Variants of a minibinder against a DUF2190 family protein

The starting design was a 90-residue helical minibinder that sat mainly against the loops of its target, a DUF2190 family protein from Planctomycetota. All structures and outcomes here were computed, so the rankings describe predicted interface quality and rest on no experiment.

Target sequence: MTQARFIHEGKGIDYTPAPGSDVSAGDIVVLGDGLVGIAKHDIAAGQLGTLELTGVYDIAKASGIIAAGEKVYWDADGNPLDGVALSGAATTTEPSNTLLGKAVADAANGDPAVRAVLLQNA

Starting binder: SRRLRIRKIVDEVSPEMMKLIYASLEWFFAGKAKDLKSFMNNLRHNLLKKFYLQNAKRITSEEDIRLFRELFKKDFDYYAEKYYNELKSQ

This is the structural model for those sequences.
């Protein structure tokens, strides 16, 4: 009858940035093995913080149209439309990029962000 | 030429880059991170962004940005491997 049963929330993980690698609130961190996390708070290098593994976020976007339901990848060195070059951008281009999840709304070619839900394989 | 101009910028940041790579690898070997590949990819990305921002007025065209990324990665990979091997042997 029920297709799914809630067990518990697995929403975030501990993370301590390396020297020279301060993390700012809103940053996307690639954690390896296809996992990404998003910081909700600044984390100074060497300090223990938390990355979120789930949720819906507006994510800086490269040029291009993204339709609702499309897979969204993180290009960590990407060039966002409205932001600093090389600071990272969401894209529909899969090679060399890390799966973020799926768009939950359309984003037009000139939109600076895409709304996406984090959906990642472990 | 464009390549020589961007090469000079990468050379200028090299001393600080080298210090940060070494310190970060000391951190790695102290057991503070477990996955080497993701650690090094994140370090490279963070340092690339840092030094790009410090020099953004000199790295302005799309081709400048692409060359800066290319030349920075080349130097980063060289020193990261060098210091990894030094610290591993300790």
């Amino acid at each position: 009858m029920t297709q799914a049963r809630f067990i518990h929330e697995g929403k975030g993980i501990d993370y301590t940035p390396a020297p020279g690698s301060d993390v700012s609130a809103g940053d996307i961190v690639v954690l390896g093995d296809g996992l990404v996390g998003i910081a909700k708070h600044d984390i100074a290098a060497g300090q223990l913080g938390t990355l979120e593994l789930t949720g819906v976020y507006d994510i800086a976007k490269a040029s291009g149209i993204i339709a609702a339901g499309e897979k969204v990848y993180w290009d960590a060195d990407g060039n966002p439309l409205d932001g600093v070059a090389l600071s990272g951008a969401a894209t529909t281009t899969e090679p060399s990029n890390t799966l973020l999840g799926k768009a939950v709304a359309d984003a037009a070619n000139g939109d600076p962000a895409v709304r996406a839900v984090l959906l990642q394989n472990a | 030429s464009r390549r020589l101009r961007i090469r000079k910028i990468v050379d200028e940041v090299s001393p600080e880059m080298m210090k940060l790579i070494y310190a970060s690898l000391e951190w790695f070997f102290a057991g503070k991170a477990k996955d080497l590949k993701s650690f090094m990819n994140n370090l490279r990305h963070n340092l690339l962004k840092k030094f790009y921002l410090q020099n953004a007025k000199r790295i302005t065209s799309e081709e400048d940005i692409r060359l800066f990324r290319e030349l920075f990665k080349k130097d980063f990979d060289y020193y990261a491997e060098k210091y990894y091997n030094e610290l591993k042997s300790q």

Binder helix 1 laid W27 across target T16, A18, P19 and G46. Helix 2 ran from backbone hydrogen bonds with target V30 and L31 to a largely nonpolar patch at target V84, A85 and L86, which helix 3 also reached. Binder R44, H45 and R69 gathered around target D77. Each step swapped binder residues in the best design so far and was judged against it.

1. D35P, in a binder loop, left the ranking about the same and was not kept. The aspartate had only grazed target G32 and the proline made no lasting contact, so little seemed to be at stake.

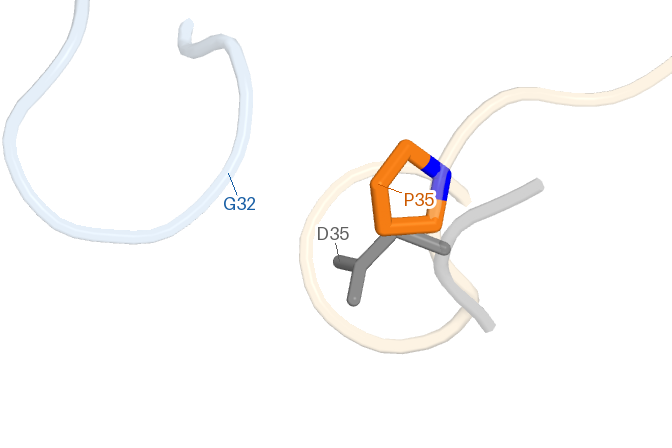
D35P beside target G32, with the old side chain gray, the new one orange and target residues blue. Here and below, any dashes link polar atoms that lie close in one sampled model; the text counts only contacts that most of the models share.

2. W27K + L48Y ranked far worse and was dropped. W27 had covered the target surface around P19 and helix 2's L48 had rested on target L86, but the variant could not be placed reliably. Losing the broad indole ring was a plausible cause, though inseparable from the added tyrosine.

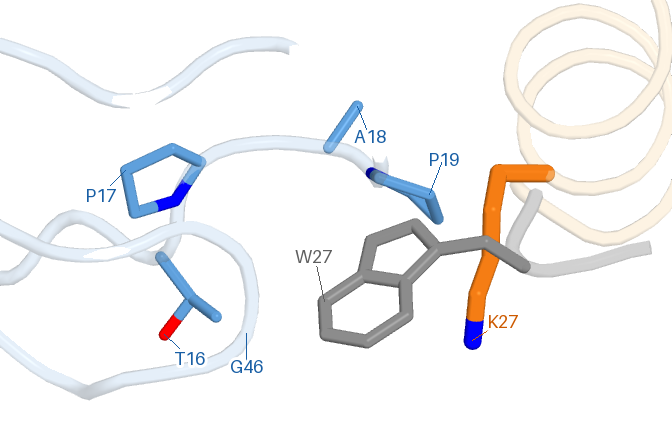
W27K with target T16, P17, A18, P19 and G46.

3. I65V, in helix 3, had a neutral predicted effect, and isoleucine stayed. Valine, one carbon smaller, still reached target A85 and L86, suggesting that either branched side chain could serve.

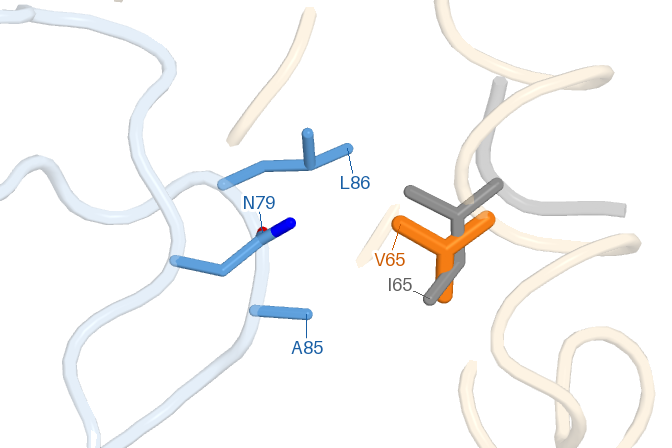
I65V with target N79, A85 and L86.

4. L53K + K73H outperformed the start in silico and became the best design so far. In helix 2, lysine lay against target V84 as leucine had, presumably through its hydrocarbon stem. In helix 3, H73 hydrogen-bonded to target D77 where K73 had had no stable partner, while binder R44 lost its salt bridge to that aspartate. Neither swap could be credited alone.

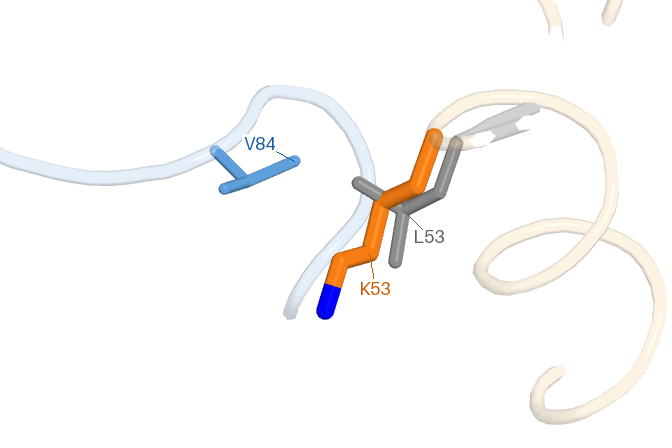
L53K beside target V84.

5. K49Y, in helix 2, gave a poorer predicted binder and was discarded. Lysine had touched target S87, and tyrosine spread over V84 and L86 as well, so the contacts did not explain the decline. The lost positive charge may have mattered.

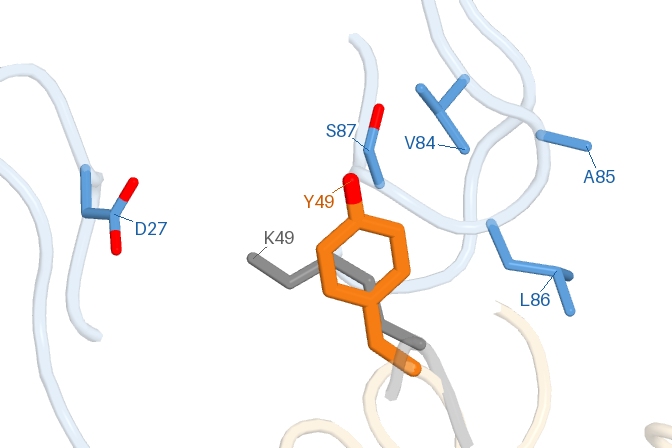
K49Y with target D27 and V84 through S87.

6. Y52M + H73K ranked far better, and both swaps were carried forward. In helix 2, methionine covered target V84, A85 and L86 as tyrosine had, while the restored K73 gave up the hydrogen bond to target D77. Binder K49 gained a salt bridge to target D27, and binder H45 settled against D77, losing its hydrogen bond to the target A76 backbone and its contact with S87. Flexible methionine may have fitted the nonpolar patch better than a rigid ring, although this step did not separate the swaps.

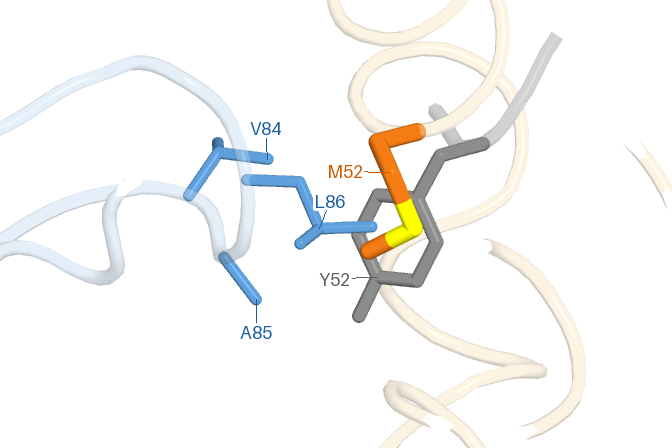
Y52M with target V84, A85 and L86.

7. K73H, now alone, had a negative predicted effect, so lysine stayed. Histidine only brushed target D77, and binder H45 no longer nestled against that residue. With M52 present, lysine was thus preferred despite having no steady contact, perhaps through its charge near the aspartate.

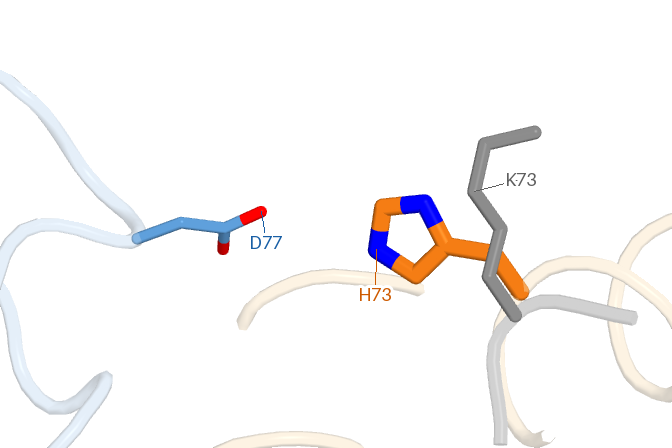
K73H beside target D77.

8. S24P + R44M underperformed in silico and was set aside. Helix 1's serine had hydrogen-bonded to the target P19 backbone, which proline could not do, and methionine could not replace the salt bridge R44 made to target D77 in the best design so far. Binder L20 and A23 also left target G20 and P19, and binder H45 lost its hydrogen bond to D77. A new contact between binder L48 and D77 apparently did not compensate.

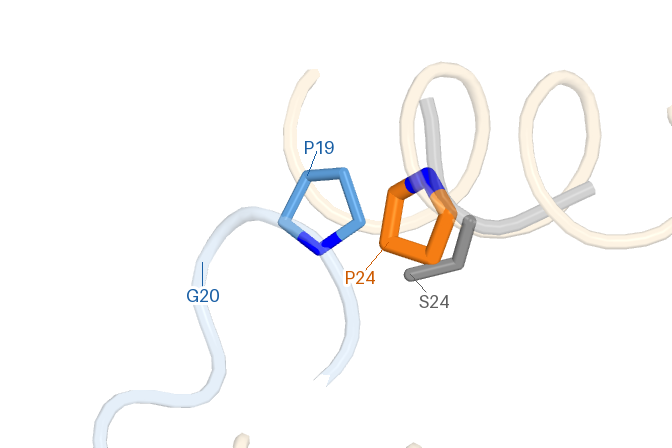
S24P with target P19 and G20.

9. K50R + K53L, both in helix 2, ranked about level and was not adopted. Arginine formed a salt bridge to target D22 from a previously unengaged position, leucine kept the contact with target V84, and binder A56 joined it there. The added contacts brought no net gain, and the return to leucine left the value of K53 uncertain.

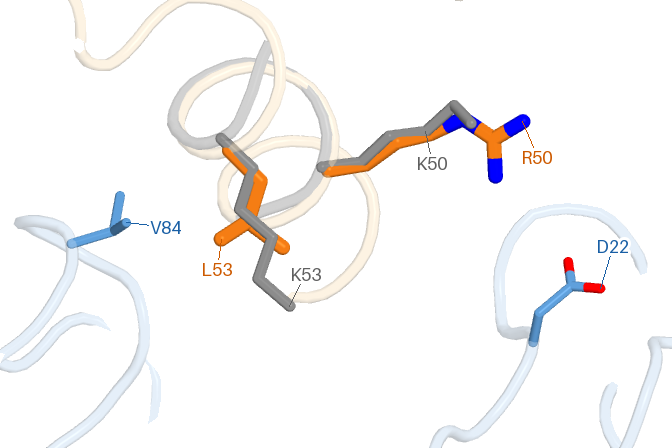
K50R and K53L with target D22 and V84.

10. H45N + L47Y, also in helix 2, was far less likely to bind, by the model, and was dropped. Histidine had lain against target A76 and D77 and hydrogen-bonded to the latter, whereas the smaller asparagine scarcely reached either. Tyrosine kept leucine's contact with target G20 and added a hydrogen bond to the P19 backbone. The binder shifted, however, and its L48, K49 and M52 lost target L86, S87 and A85, respectively. Either swap could have driven the movement.

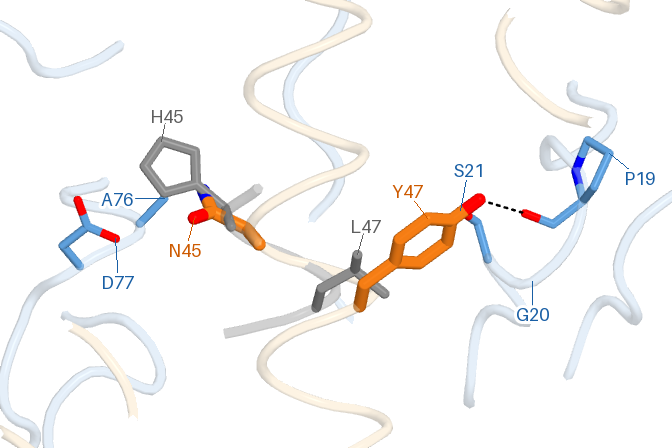
H45N and L47Y with target P19, G20, S21, A76 and D77.

11. M52F + F68M produced a far poorer predicted binder and was rejected. Phenylalanine at 52 still met target V84, A85 and L86, while helix 3's position 68 lost its faint touch on L86. Binder H45 traded its snug contact with target D77 for the A76 backbone and S87, as seen with Y52. That parallel suggested that a ring at 52 disturbed the neighboring interface, though F68M may have contributed.

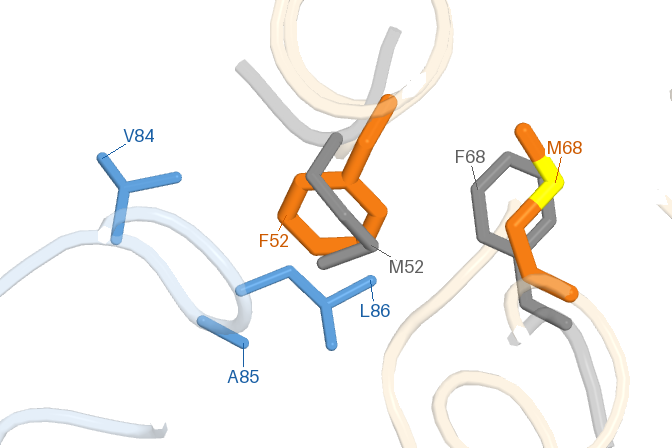
M52F and F68M with target V84, A85 and L86.

12. L20F + S24T, in helix 1, made no clear difference in silico and was not kept. Threonine preserved the hydrogen bond to the target P19 backbone, as expected of another small hydroxyl side chain. Phenylalanine reached target P19 as well as G20, a gain perhaps offset when binder W27 lost target T16 and binder N46 stopped leaning on target S21.

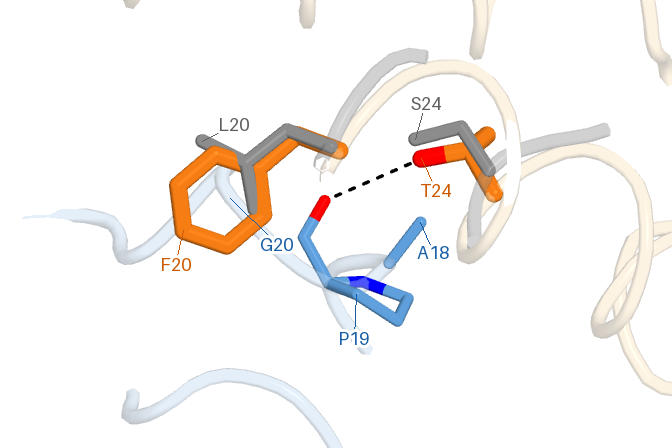
L20F and S24T with target A18, P19 and G20.

13. F39M, in helix 2, was more likely to bind, by the model, and became the best design so far. Both side chains rested on target A18. Binder N46 moved its hydrogen bond from target S21 to the G20 backbone, and binder H45 sat less closely on target D77 while staying hydrogen-bonded. The gain belonged to this swap, possibly because a pliable side chain let the helix seat better against the loop.

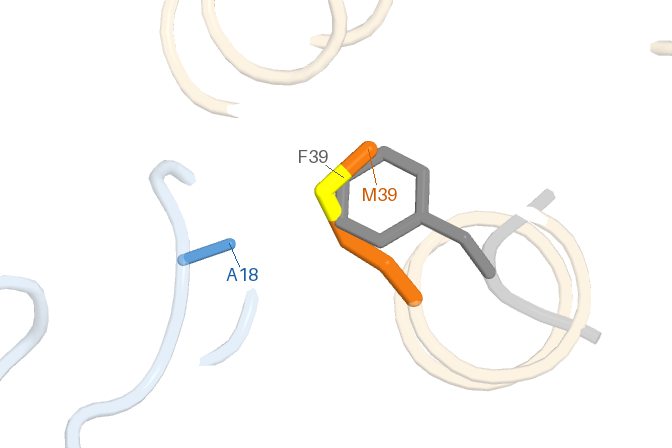
F39M beside target A18.

14. With L48F the ranking was essentially unchanged, and leucine stayed. The ring took over the contact with target L86, while binder M52 left L86 and, along with binder K49, picked up target V84. The patch seemed to absorb the bulk by redistributing contacts.

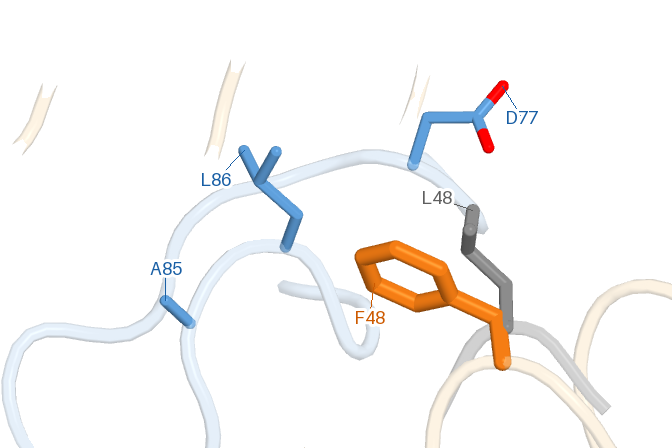
L48F with target D77, A85 and L86.

15. L43F + R44K, in helix 2, ranked worse and was discarded. Position 43 stayed on target G20, but lysine did not keep arginine's salt bridge to target D77. Binder K73 bridged to D77 instead, and binder H45 pressed against it but lost its hydrogen bond, as binder N46 did with target G20. Arginine's reach may have mattered beyond its charge, though the new ring could also have been responsible.

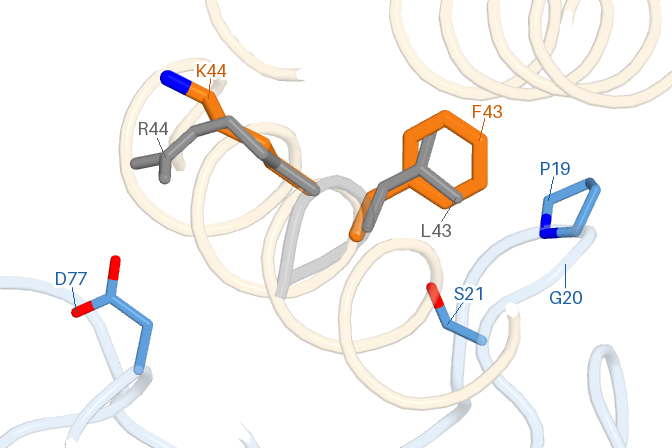
L43F and R44K with target P19, G20, S21 and D77.

16. The predicted effect of A23R + N42L was neutral, and neither swap was retained. In helix 1, arginine touched target P19 as alanine had. In helix 2, leucine exchanged a hydrogen bond to the target V30 backbone for nonpolar contact with V29, plausibly an even trade.

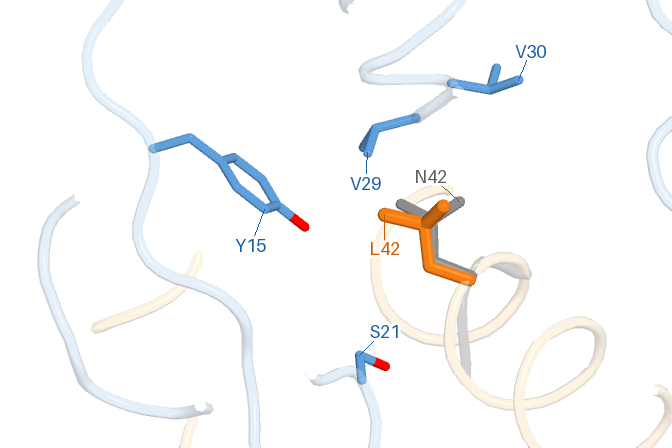
N42L with target Y15, S21, V29 and V30.

17. W27H + L43F underperformed by a wide margin in silico and was dropped. The smaller histidine held target A18 and P19 but lost T16 and G46. F43 stayed on target G20, while binder R44 lost its salt bridge to target D77 and binder N46 its hydrogen bond to G20. Both losses had accompanied L43F in step 15, so the shrunken ring at 27 may not have been the only cause.

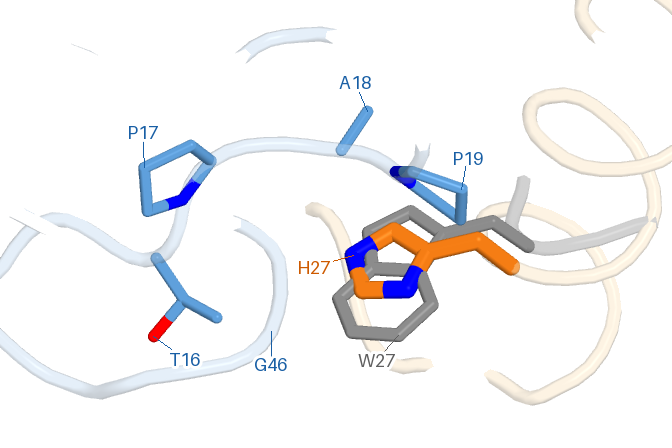
W27H with target T16, P17, A18, P19 and G46.

The best design overall came from step 13. It carried F39M + Y52M + L53K, ranked far better than the start and had a confidently predicted interface.

Final binder: SRRLRIRKIVDEVSPEMMKLIYASLEWFFAGKAKDLKSMMNNLRHNLLKKFMKQNAKRITSEEDIRLFRELFKKDFDYYAEKYYNELKSQ

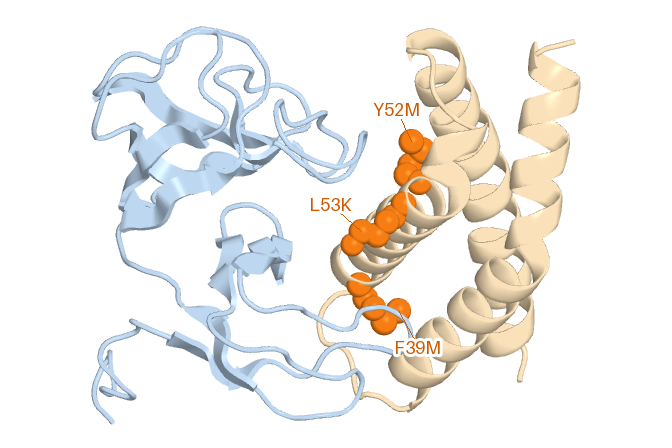
The final complex, with the target pale blue, the binder pale orange and side chains that differ from the start as orange spheres.

At the target loop around P19, the predictions favor a binder with broad W27, flexible M39, a small hydroxyl side chain at 24 and a hydrogen bond from N46. Around target D77 they favor binder R44, H45 and R69, with lysine over histidine at 73. Along target V84 to S87 they favor methionine at binder position 52, nonpolar side chains at 48 and 65, a hydrocarbon stem at 53, and lysine at 49, which can also pair with target D27.

The predictions argue directly against tyrosine at binder position 49. On the weaker evidence of paired swaps, they also disfavor replacing W27, R44 or H45, placing proline at 24, and putting aromatic rings at 43, 47 or 52.